User: Much of this site on a DUF2867 domain-containing protein consists of nonpolar helical side chains, with few charges to pair with. How can a 67-residue minibinder cover it without stranding its own polar groups away from water?

Target: MPKARKVAFPVESQLHRNLDQAFYSDAFETDLVDASLTPVAIATRALASTPGWVEGLVELRDRIVSLFRLKQVGRLKLAGGARSLSEPAVGDAFSIFRVVFVDSSELVLGIDDTHLDVRMSFLKRLTDSRASYVVSSWVKTHNVLGRVYMLPVAPVHRLLVSLMMRGVRM

Starting binder: MSKEEKIALLKFYIEMIKEQIDVLDKLIKKYENDDDDELFKEMKKTKKKYIKMYDKAEKKLKKLKKQ

Computed backbone of the complex, before any changes:
């Protein structure tokens, strides 16, 4: 299994301009064996390797909030679970996310709710002799509850990156 | 935040951890015969982290209820 290399948050990412607003951020880079893959193709393969886990964490949060009658404003509506279109545009569903930004070098996916905003970036890097990609995470919390929900996710994050990178190679 | 609200949030946190342990138990069983040793080790390492978080949170809950 390829090792994820923790790197500085990419300065060329659309998310870098708002990095100071993040409660949590990180970035992991690895080689891109098939240099012809677009950011959309990279994300498609990466997310196919983590089926239902991210959705399950979100649904667990919603069930807990509902059971304890905490404020329910902005209950997260998943984008449908269907795998994304081959040529998505901003606003389109992409797995459980919405497309926030897309071009030839980067796909940014997002989920927004009353407790936290999540962004995930798939950024392709090319030189004349090599290709790599960076999976970046960016989370802004809006309240204490958003911060509490981040704590149970933190331990699984590295595992999710490993599963994603396995999926891109296969 | 009131004592009662702190207790409720801590109970939510504990339940979320328990759910992650359950998911990891299913994954560990599914991949126990897979040849990818590094992935399997990462699953077990992640579960150990959640168990430590669970134990710590339960101790905190007991202290909070005594106050």
């Amino acid at each position: 299994m390829p090792k994820a290399r923790k790197v500085a948050f990419p300065v060329e990412s659309q998310l870098h301009r708002n990095l100071d607003q993040a409660f949590y951020s990180d970035a992991f880079e690895t080689d891109l064996v098939d240099a012809s893959l677009t950011p959309v193709a990279i994300a498609t393969r990466a997310l196919a390797s983590t089926p239902g886990w991210v959705e399950g964490l979100v649904e667990l949060r919603d069930r807990i909030v509902s059971l304890f009658r905490l404020k329910q404003v902005g209950r997260l509506k998943l984008a449908g679970g269907a795998r994304s279109l081959s040529e998505p545009a901003v606003g389109d569903a992409f797995s459980i996310f919405r497309v926030v930004f897309v071009d030839s070098s980067e796909l940014v996916l997002g989920i927004d709710d009353t407790h936290l905003d999540v962004r995930m970036s798939f950024l392709k890097r090319l030189t004349d002799s090599r290709a790599s990609y960076v999976v970046s995470s960016w989370v802004k919390t809006h309240n204490v509850l958003g911060r509490v929900y981040m704590l149970p996710v933190a331990p699984v994050h590295r595992l999710l990156v490993s599963l994603m990178m396995r999926g891109v190679r296969m | 935040m009131s004592k009662e609200e702190k207790i409720a949030l801590l109970k939510f946190y504990i339940e979320m951890i328990k759910e992650q342990i359950d998911v990891l138990d299913k994954l560990i069983k599914k991949y126990e015969n897979d040849d990818d040793d590094e992935l399997f080790k990462e699953m077990k390492k992640t579960k150990k982290k959640y168990i430590k978080m669970y134990d710590k949170a339960e101790k905190k809950l007991k202290k909070l209820k005594k106050q």

Advisor: That depends on where each side chain lands. All structures and binding outcomes here are computed, not measured. Mutated residues belong to the binder, and those they touch belong to the target.

User: The first candidate changes Ile17 to Thr and Glu19 to Leu in helix 1. Ile17 has no stable contact, while Glu19 lies against Leu60. Is it a weaker or stronger partner?

Advisor: Stronger, the prediction suggests, so it becomes the running best. Thr17 makes no lasting contact, and Leu19 probably suits nonpolar Leu60 better than a carboxylate does, though neither mutation is tested alone.

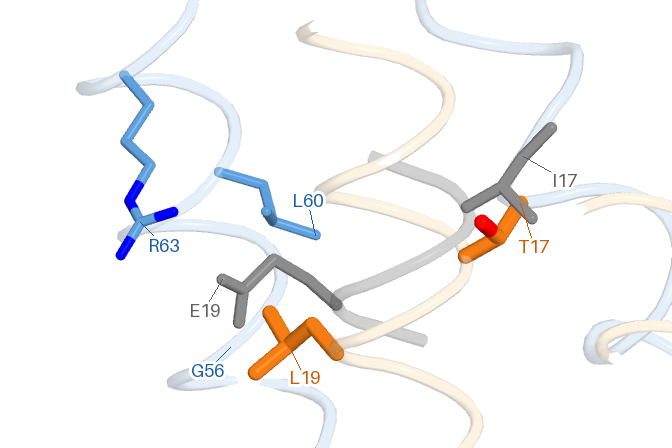
Glu19 to Leu and Ile17 to Thr, with old side chains gray, new ones orange, and target Gly56, Leu60 and Arg63 blue. Dashes in these pictures mark polar contacts in a single prediction; the discussion ignores those that don't recur across predictions.

User: Phe12 touches Ile64, Leu67 and Tyr149, and Thr46 in helix 2 touches Val156. Any binding benefit from Phe12 to Arg with Thr46 to Trp?

Advisor: None. The pair is a large predicted liability and is dropped. No reliable binding arrangement emerges, perhaps because of charge in a nonpolar patch, tryptophan's bulk, or both.

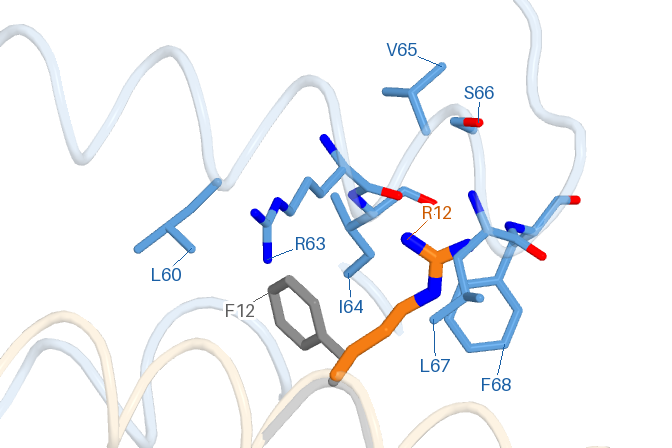
Phe12 to Arg, overlaid on the earlier pose near target Ile64, Leu67 and Phe68.

User: Met16 touches Leu60 and Pro152. Tyr50 rests on Pro152, Pro155 and Val156, hydrogen-bonding to the Pro152 and Val156 backbones. Could Met16 to Phe with Tyr50 to Met weaken the interaction?

Advisor: Unlikely; predicted binding stays similar, and the running best stands. Phe16 adds Tyr149 and Val153, while Met50 keeps Pro155 and Val156 without hydrogen bonds. Gains and losses may cancel.

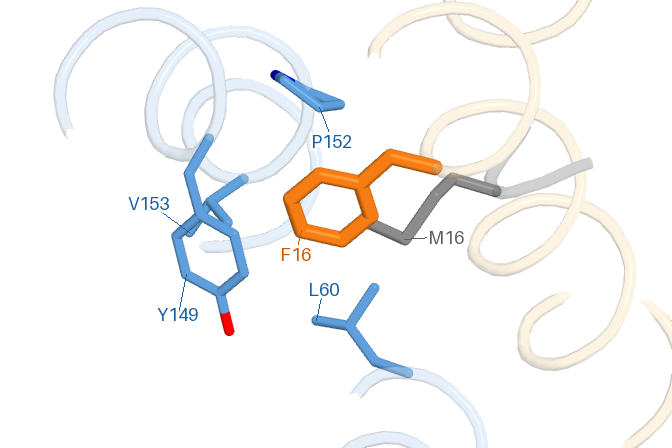
Met16 to Phe beside target Leu60, Tyr149, Pro152 and Val153.

User: Should Tyr50 to His, at that same backbone contact, go into affinity maturation?

Advisor: Yes; it greatly boosts predicted binding and joins the running best. His50 keeps the Pro152 hydrogen bond and touches both prolines, but leaves Val156. The smaller ring may let the binder settle differently, since binder Leu9 gains Leu70 and Leu145, and binder Tyr13 gains Val148, although some other contacts disappear.

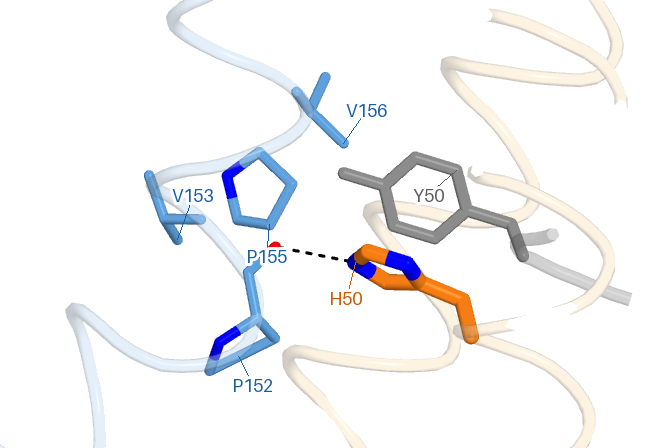
Tyr50 to His beside target Pro152, Pro155 and Val156.

User: Gln20 sits on Pro152, Val153 and Val156, and Glu42 on Leu159. Gln20 to Met with Glu42 to Lys would impair recognition. True?

Advisor: Not true; modelled recognition improves, and both are carried forward. Met20 covers the same patch, while Lys42 only grazes Leu159. Methionine plausibly avoids the cost of burying an amide, but the charge reversal could also contribute.

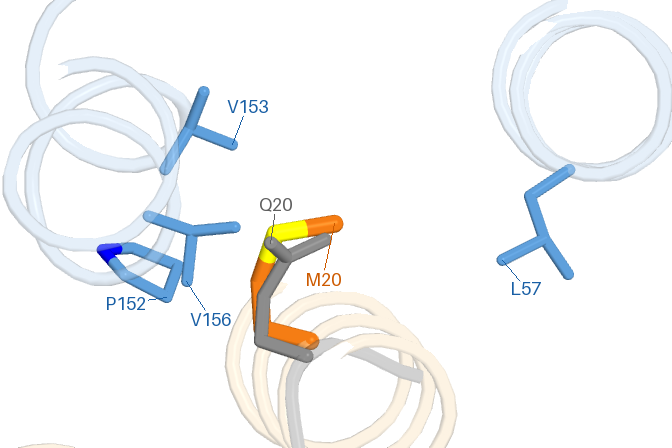
Gln20 to Met beside target Pro152, Val153 and Val156.

User: Glu15 just brushes Ile64, and Leu39 leans on Leu163 and Arg166. Does Glu15 to Ile with Leu39 to Glu sacrifice binding strength?

Advisor: No, predicted strength is preserved, though neither is kept. Ile15 meets Ile64 and Phe68, while Glu39 trades its packing for a hydrogen bond to Ser162, possibly an even exchange overall.

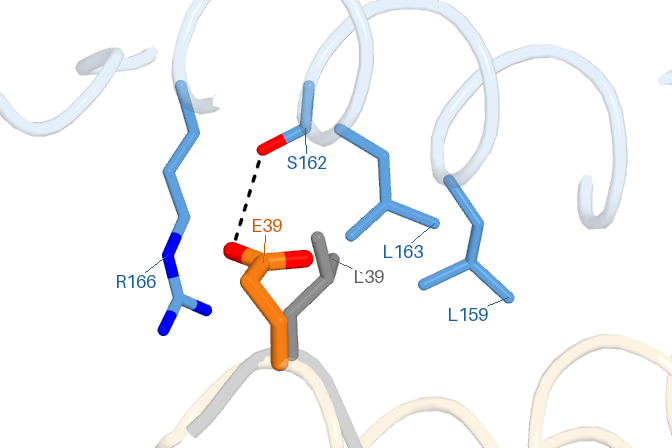
Leu39 to Glu near target Ser162, Leu163 and Arg166.

User: Met43 in helix 2 spans Leu159 and Leu163. Does Met43 to Phe make a weaker or stronger partner?

Advisor: Apparently neither in the prediction, so methionine stays. Phe43 touches only Leu159, suggesting that a rigid ring offers no advantage over a flexible chain here.

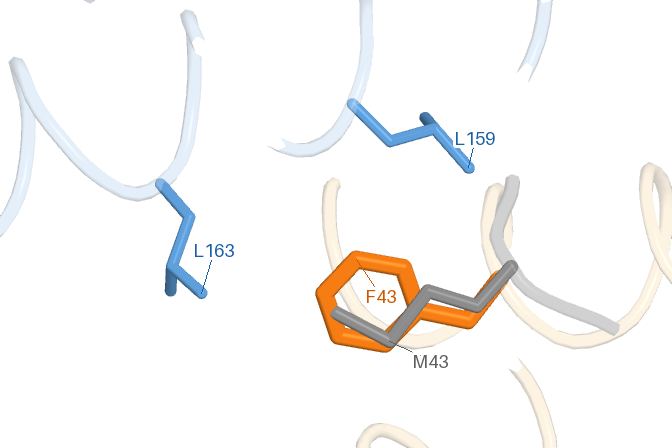
Met43 to Phe beside target Leu159 and Leu163.

User: Leu19 now skims Leu57 and Leu60, while Met20 covers Pro152, Val153 and Val156. Any benefit from Leu19 to Phe with Met20 to Glu?

Advisor: No predicted benefit, no harm, and neither is adopted. Phe19 lies against Leu57, Leu60, Arg61 and Ile64. Glu20 keeps methionine's contacts and forms a salt bridge with Arg61. These additions may offset the cost of charge on a nonpolar patch.

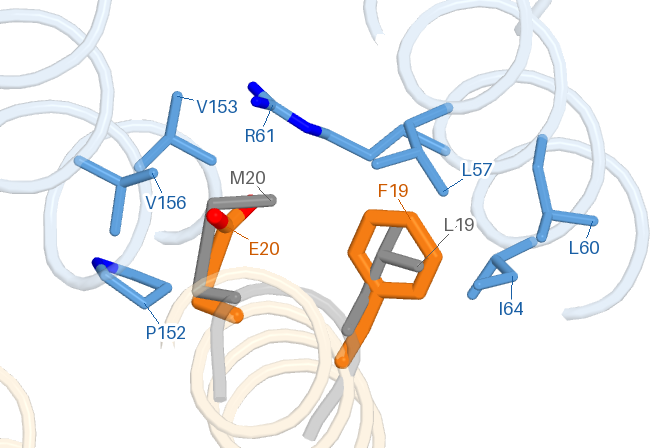
Met20 to Glu and Leu19 to Phe near target Leu60, Arg61 and Val153.

User: Leu27 reaches Trp53, Leu160 and Leu163. Could Leu27 to Val, with Met20 to Val on the Pro152 patch, weaken the interaction?

Advisor: Yes, it is predicted to weaken sharply, so both are discarded. Val20 retains its neighbours, but Val27 loses Trp53 and scarcely reaches the leucines. Valine is shorter and less favorable in helices, which could matter at either position.

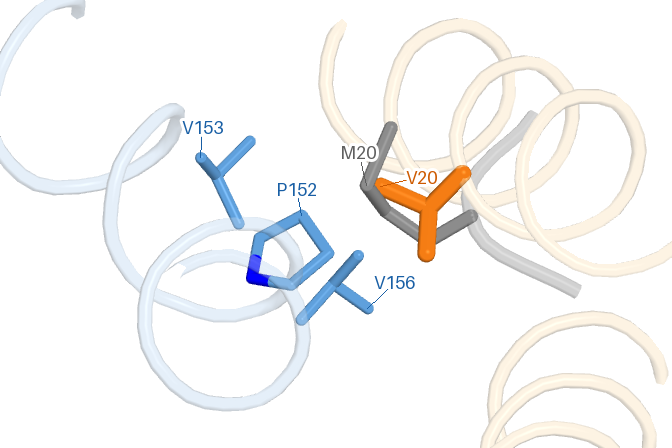
Met20 to Val beside target Pro152, Val153 and Val156.

User: Phe12 now nestles among Val65, Phe68, Leu70, Leu145, Val148 and Tyr149. Tyr13 touches Val148, Leu151 and Pro152. Should Phe12 to Val with Tyr13 to Ile go forward?

Advisor: No; the pair undermines modelled binding. Val12 retains only Phe68, and Ile13 only Val148. The smaller side chains probably cannot fill the space the rings occupy, and a new salt bridge from binder Asp36 to target Lys3 apparently fails to compensate.

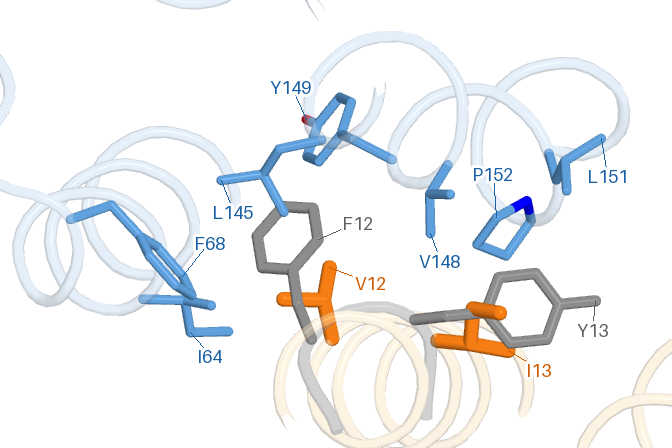
Phe12 to Val and Tyr13 to Ile near target Phe68, Val148 and Tyr149.

User: Loop residue Asp37 has no stable contact, and Leu39 still touches Leu163 and Arg166. Asp37 to Arg with Leu39 to Lys would impair recognition. True?

Advisor: Not true; computed recognition holds steady, as does the running best. Arg37 remains unengaged, and Lys39 hydrogen-bonds to Ser162 instead of packing. Position 39 accepts either charge, perhaps because water can reach it.

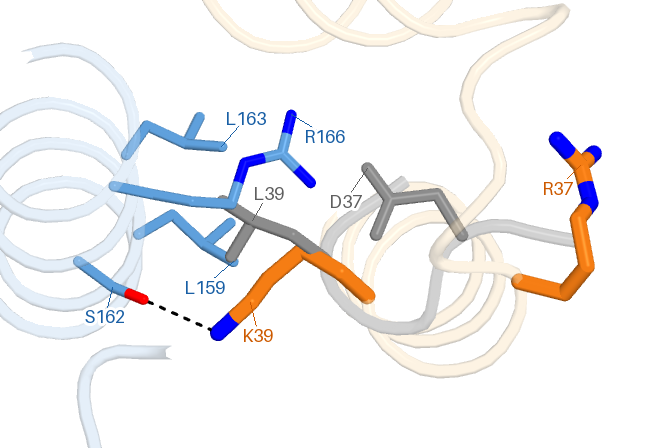
Leu39 to Lys and Asp37 to Arg, with target Ser162, Leu163 and Arg166.

User: Do Met20 to Arg, on the Pro152 patch, and Leu39 to Asn, beside Leu163 and Arg166, sacrifice strength?

Advisor: Yes, much of the predicted strength is lost, and the pair is rejected. The binder cannot be placed reliably. Since position 39 tolerates other polar residues, I suspect Arg20, which brings positive charge to a nonpolar patch near target Arg61.

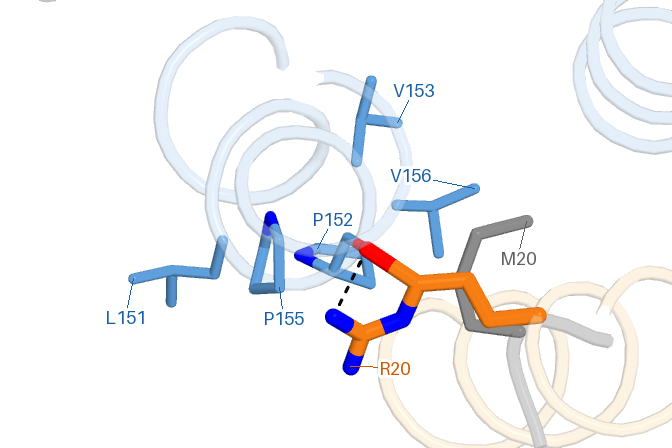
Met20 to Arg, overlaid on the earlier pose near target Pro152, Val153 and Val156.

User: Glu38 grazes Lys3, and Met43 spans Leu159 and Leu163. Is a candidate with Glu38 to Tyr and Met43 to Leu weaker or stronger?

Advisor: Neither, by prediction, so nothing changes. Tyr38 hardly reaches Lys3, and Leu43 keeps only Leu159, which may be all that position needs.

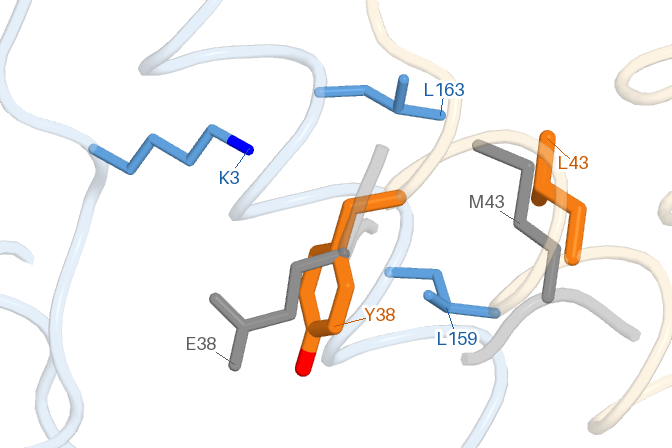
Met43 to Leu and Glu38 to Tyr, with target Lys3, Leu159 and Leu163.

User: Phe12 occupies its nonpolar pocket, and Thr46 now touches Leu159. Any benefit from Phe12 to Met with Thr46 to Tyr?

Advisor: None; this is a predicted liability and is left behind. Tyr46 adds Pro155, but Met12 loses Val65 and Leu70. Poorer pocket filling is plausible, though bulk at position 46 could also hurt.

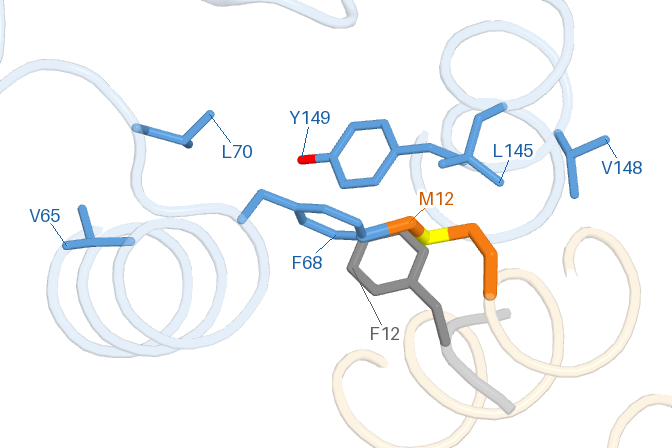
Phe12 to Met near target Val65, Phe68, Leu70 and Tyr149.

User: Could Phe12 to Tyr alone, in that same pocket, weaken the interaction?

Advisor: Unlikely; binding is expected to stay similar, and phenylalanine remains. Tyr12 keeps every neighbour except Val65, suggesting that the ring does the work and the hydroxyl is tolerated.

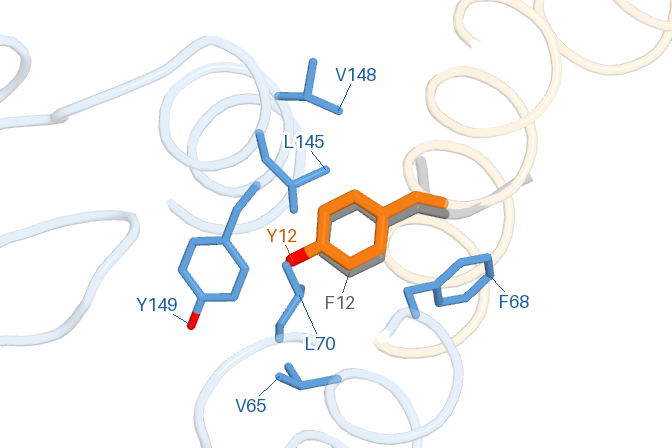
Phe12 to Tyr near target Val65, Phe68, Leu145 and Tyr149.

User: Leu39 touches Leu163 and Arg166, and Met53 touches Pro152. Should Leu39 to Val with Met53 to Arg enter affinity maturation?

Advisor: Optional; predicted binding seems unaffected, and the running best stays. Val39 keeps Leu163, while Arg53 makes no lasting contact. Both positions are probably peripheral.

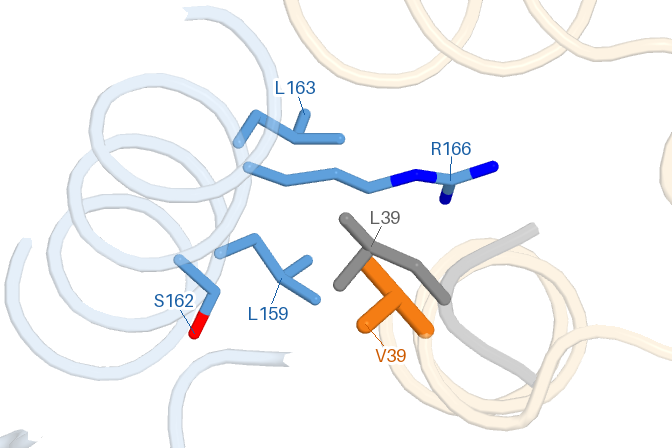
Leu39 to Val near target Leu163 and Arg166.

User: Leu9 rests on Val144 and Leu145, beside the pocket holding Phe12. Leu9 to Lys with Phe12 to Glu would impair recognition. True?

Advisor: True, predicted recognition is severely impaired, and neither is kept. Lys9 retains Leu145, while Glu12 holds only Tyr149, with a hydrogen bond. That bond probably cannot repay the lost packing and the cost of drawing charges out of water.

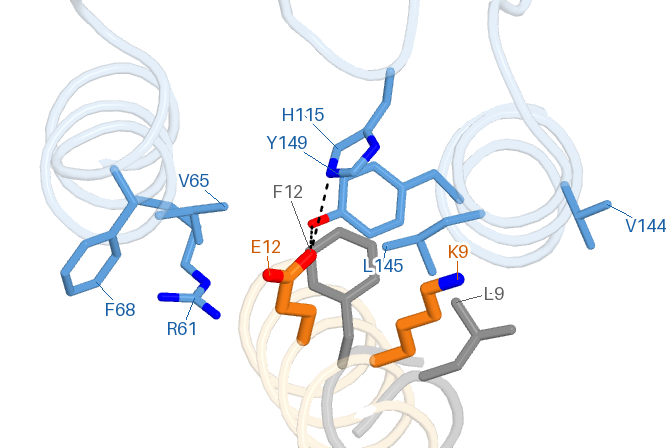
Phe12 to Glu and Leu9 to Lys near target Val144, Leu145 and Tyr149.

User: Which design is best overall?

Advisor: It combines Ile17 to Thr, Glu19 to Leu, Gln20 to Met, Glu42 to Lys and Tyr50 to His. Its interface is confidently modelled, and it is predicted to bind far better than the start.

Final binder: MSKEEKIALLKFYIEMTKLMIDVLDKLIKKYENDDDDELFKKMKKTKKKHIKMYDKAEKKLKKLKKQ

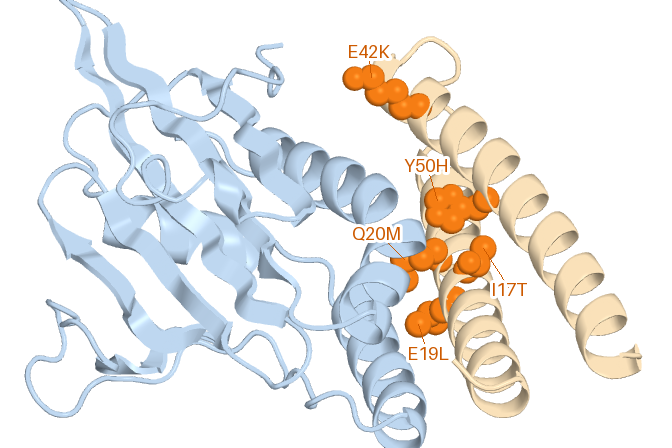
The final complex, with the target pale blue, the binder pale orange and mutated side chains as orange spheres.

User: What does this target want from a binder?

Advisor: The predictions favor a largely nonpolar face on helix 1. That means an aromatic ring at position 12, flanked by Leu9 and Tyr13, methionine at 20 against target Pro152, Val153 and Val156, and leucine's reach at 27 toward target Trp53. Much of this evidence comes from paired mutations. The one isolated gain is histidine at 50 in helix 2, a compact ring that hydrogen-bonds to the target's Pro152 backbone.

Binder position 39 is permissive, and 43 accepts several nonpolar side chains. The predictions disfavor candidates with small or charged residues at 12, arginine at 20, or valines at both 20 and 27. Glutamate at 20 is tolerated alongside Phe19, where it pairs with target Arg61, so charge within this face seems to need a partner.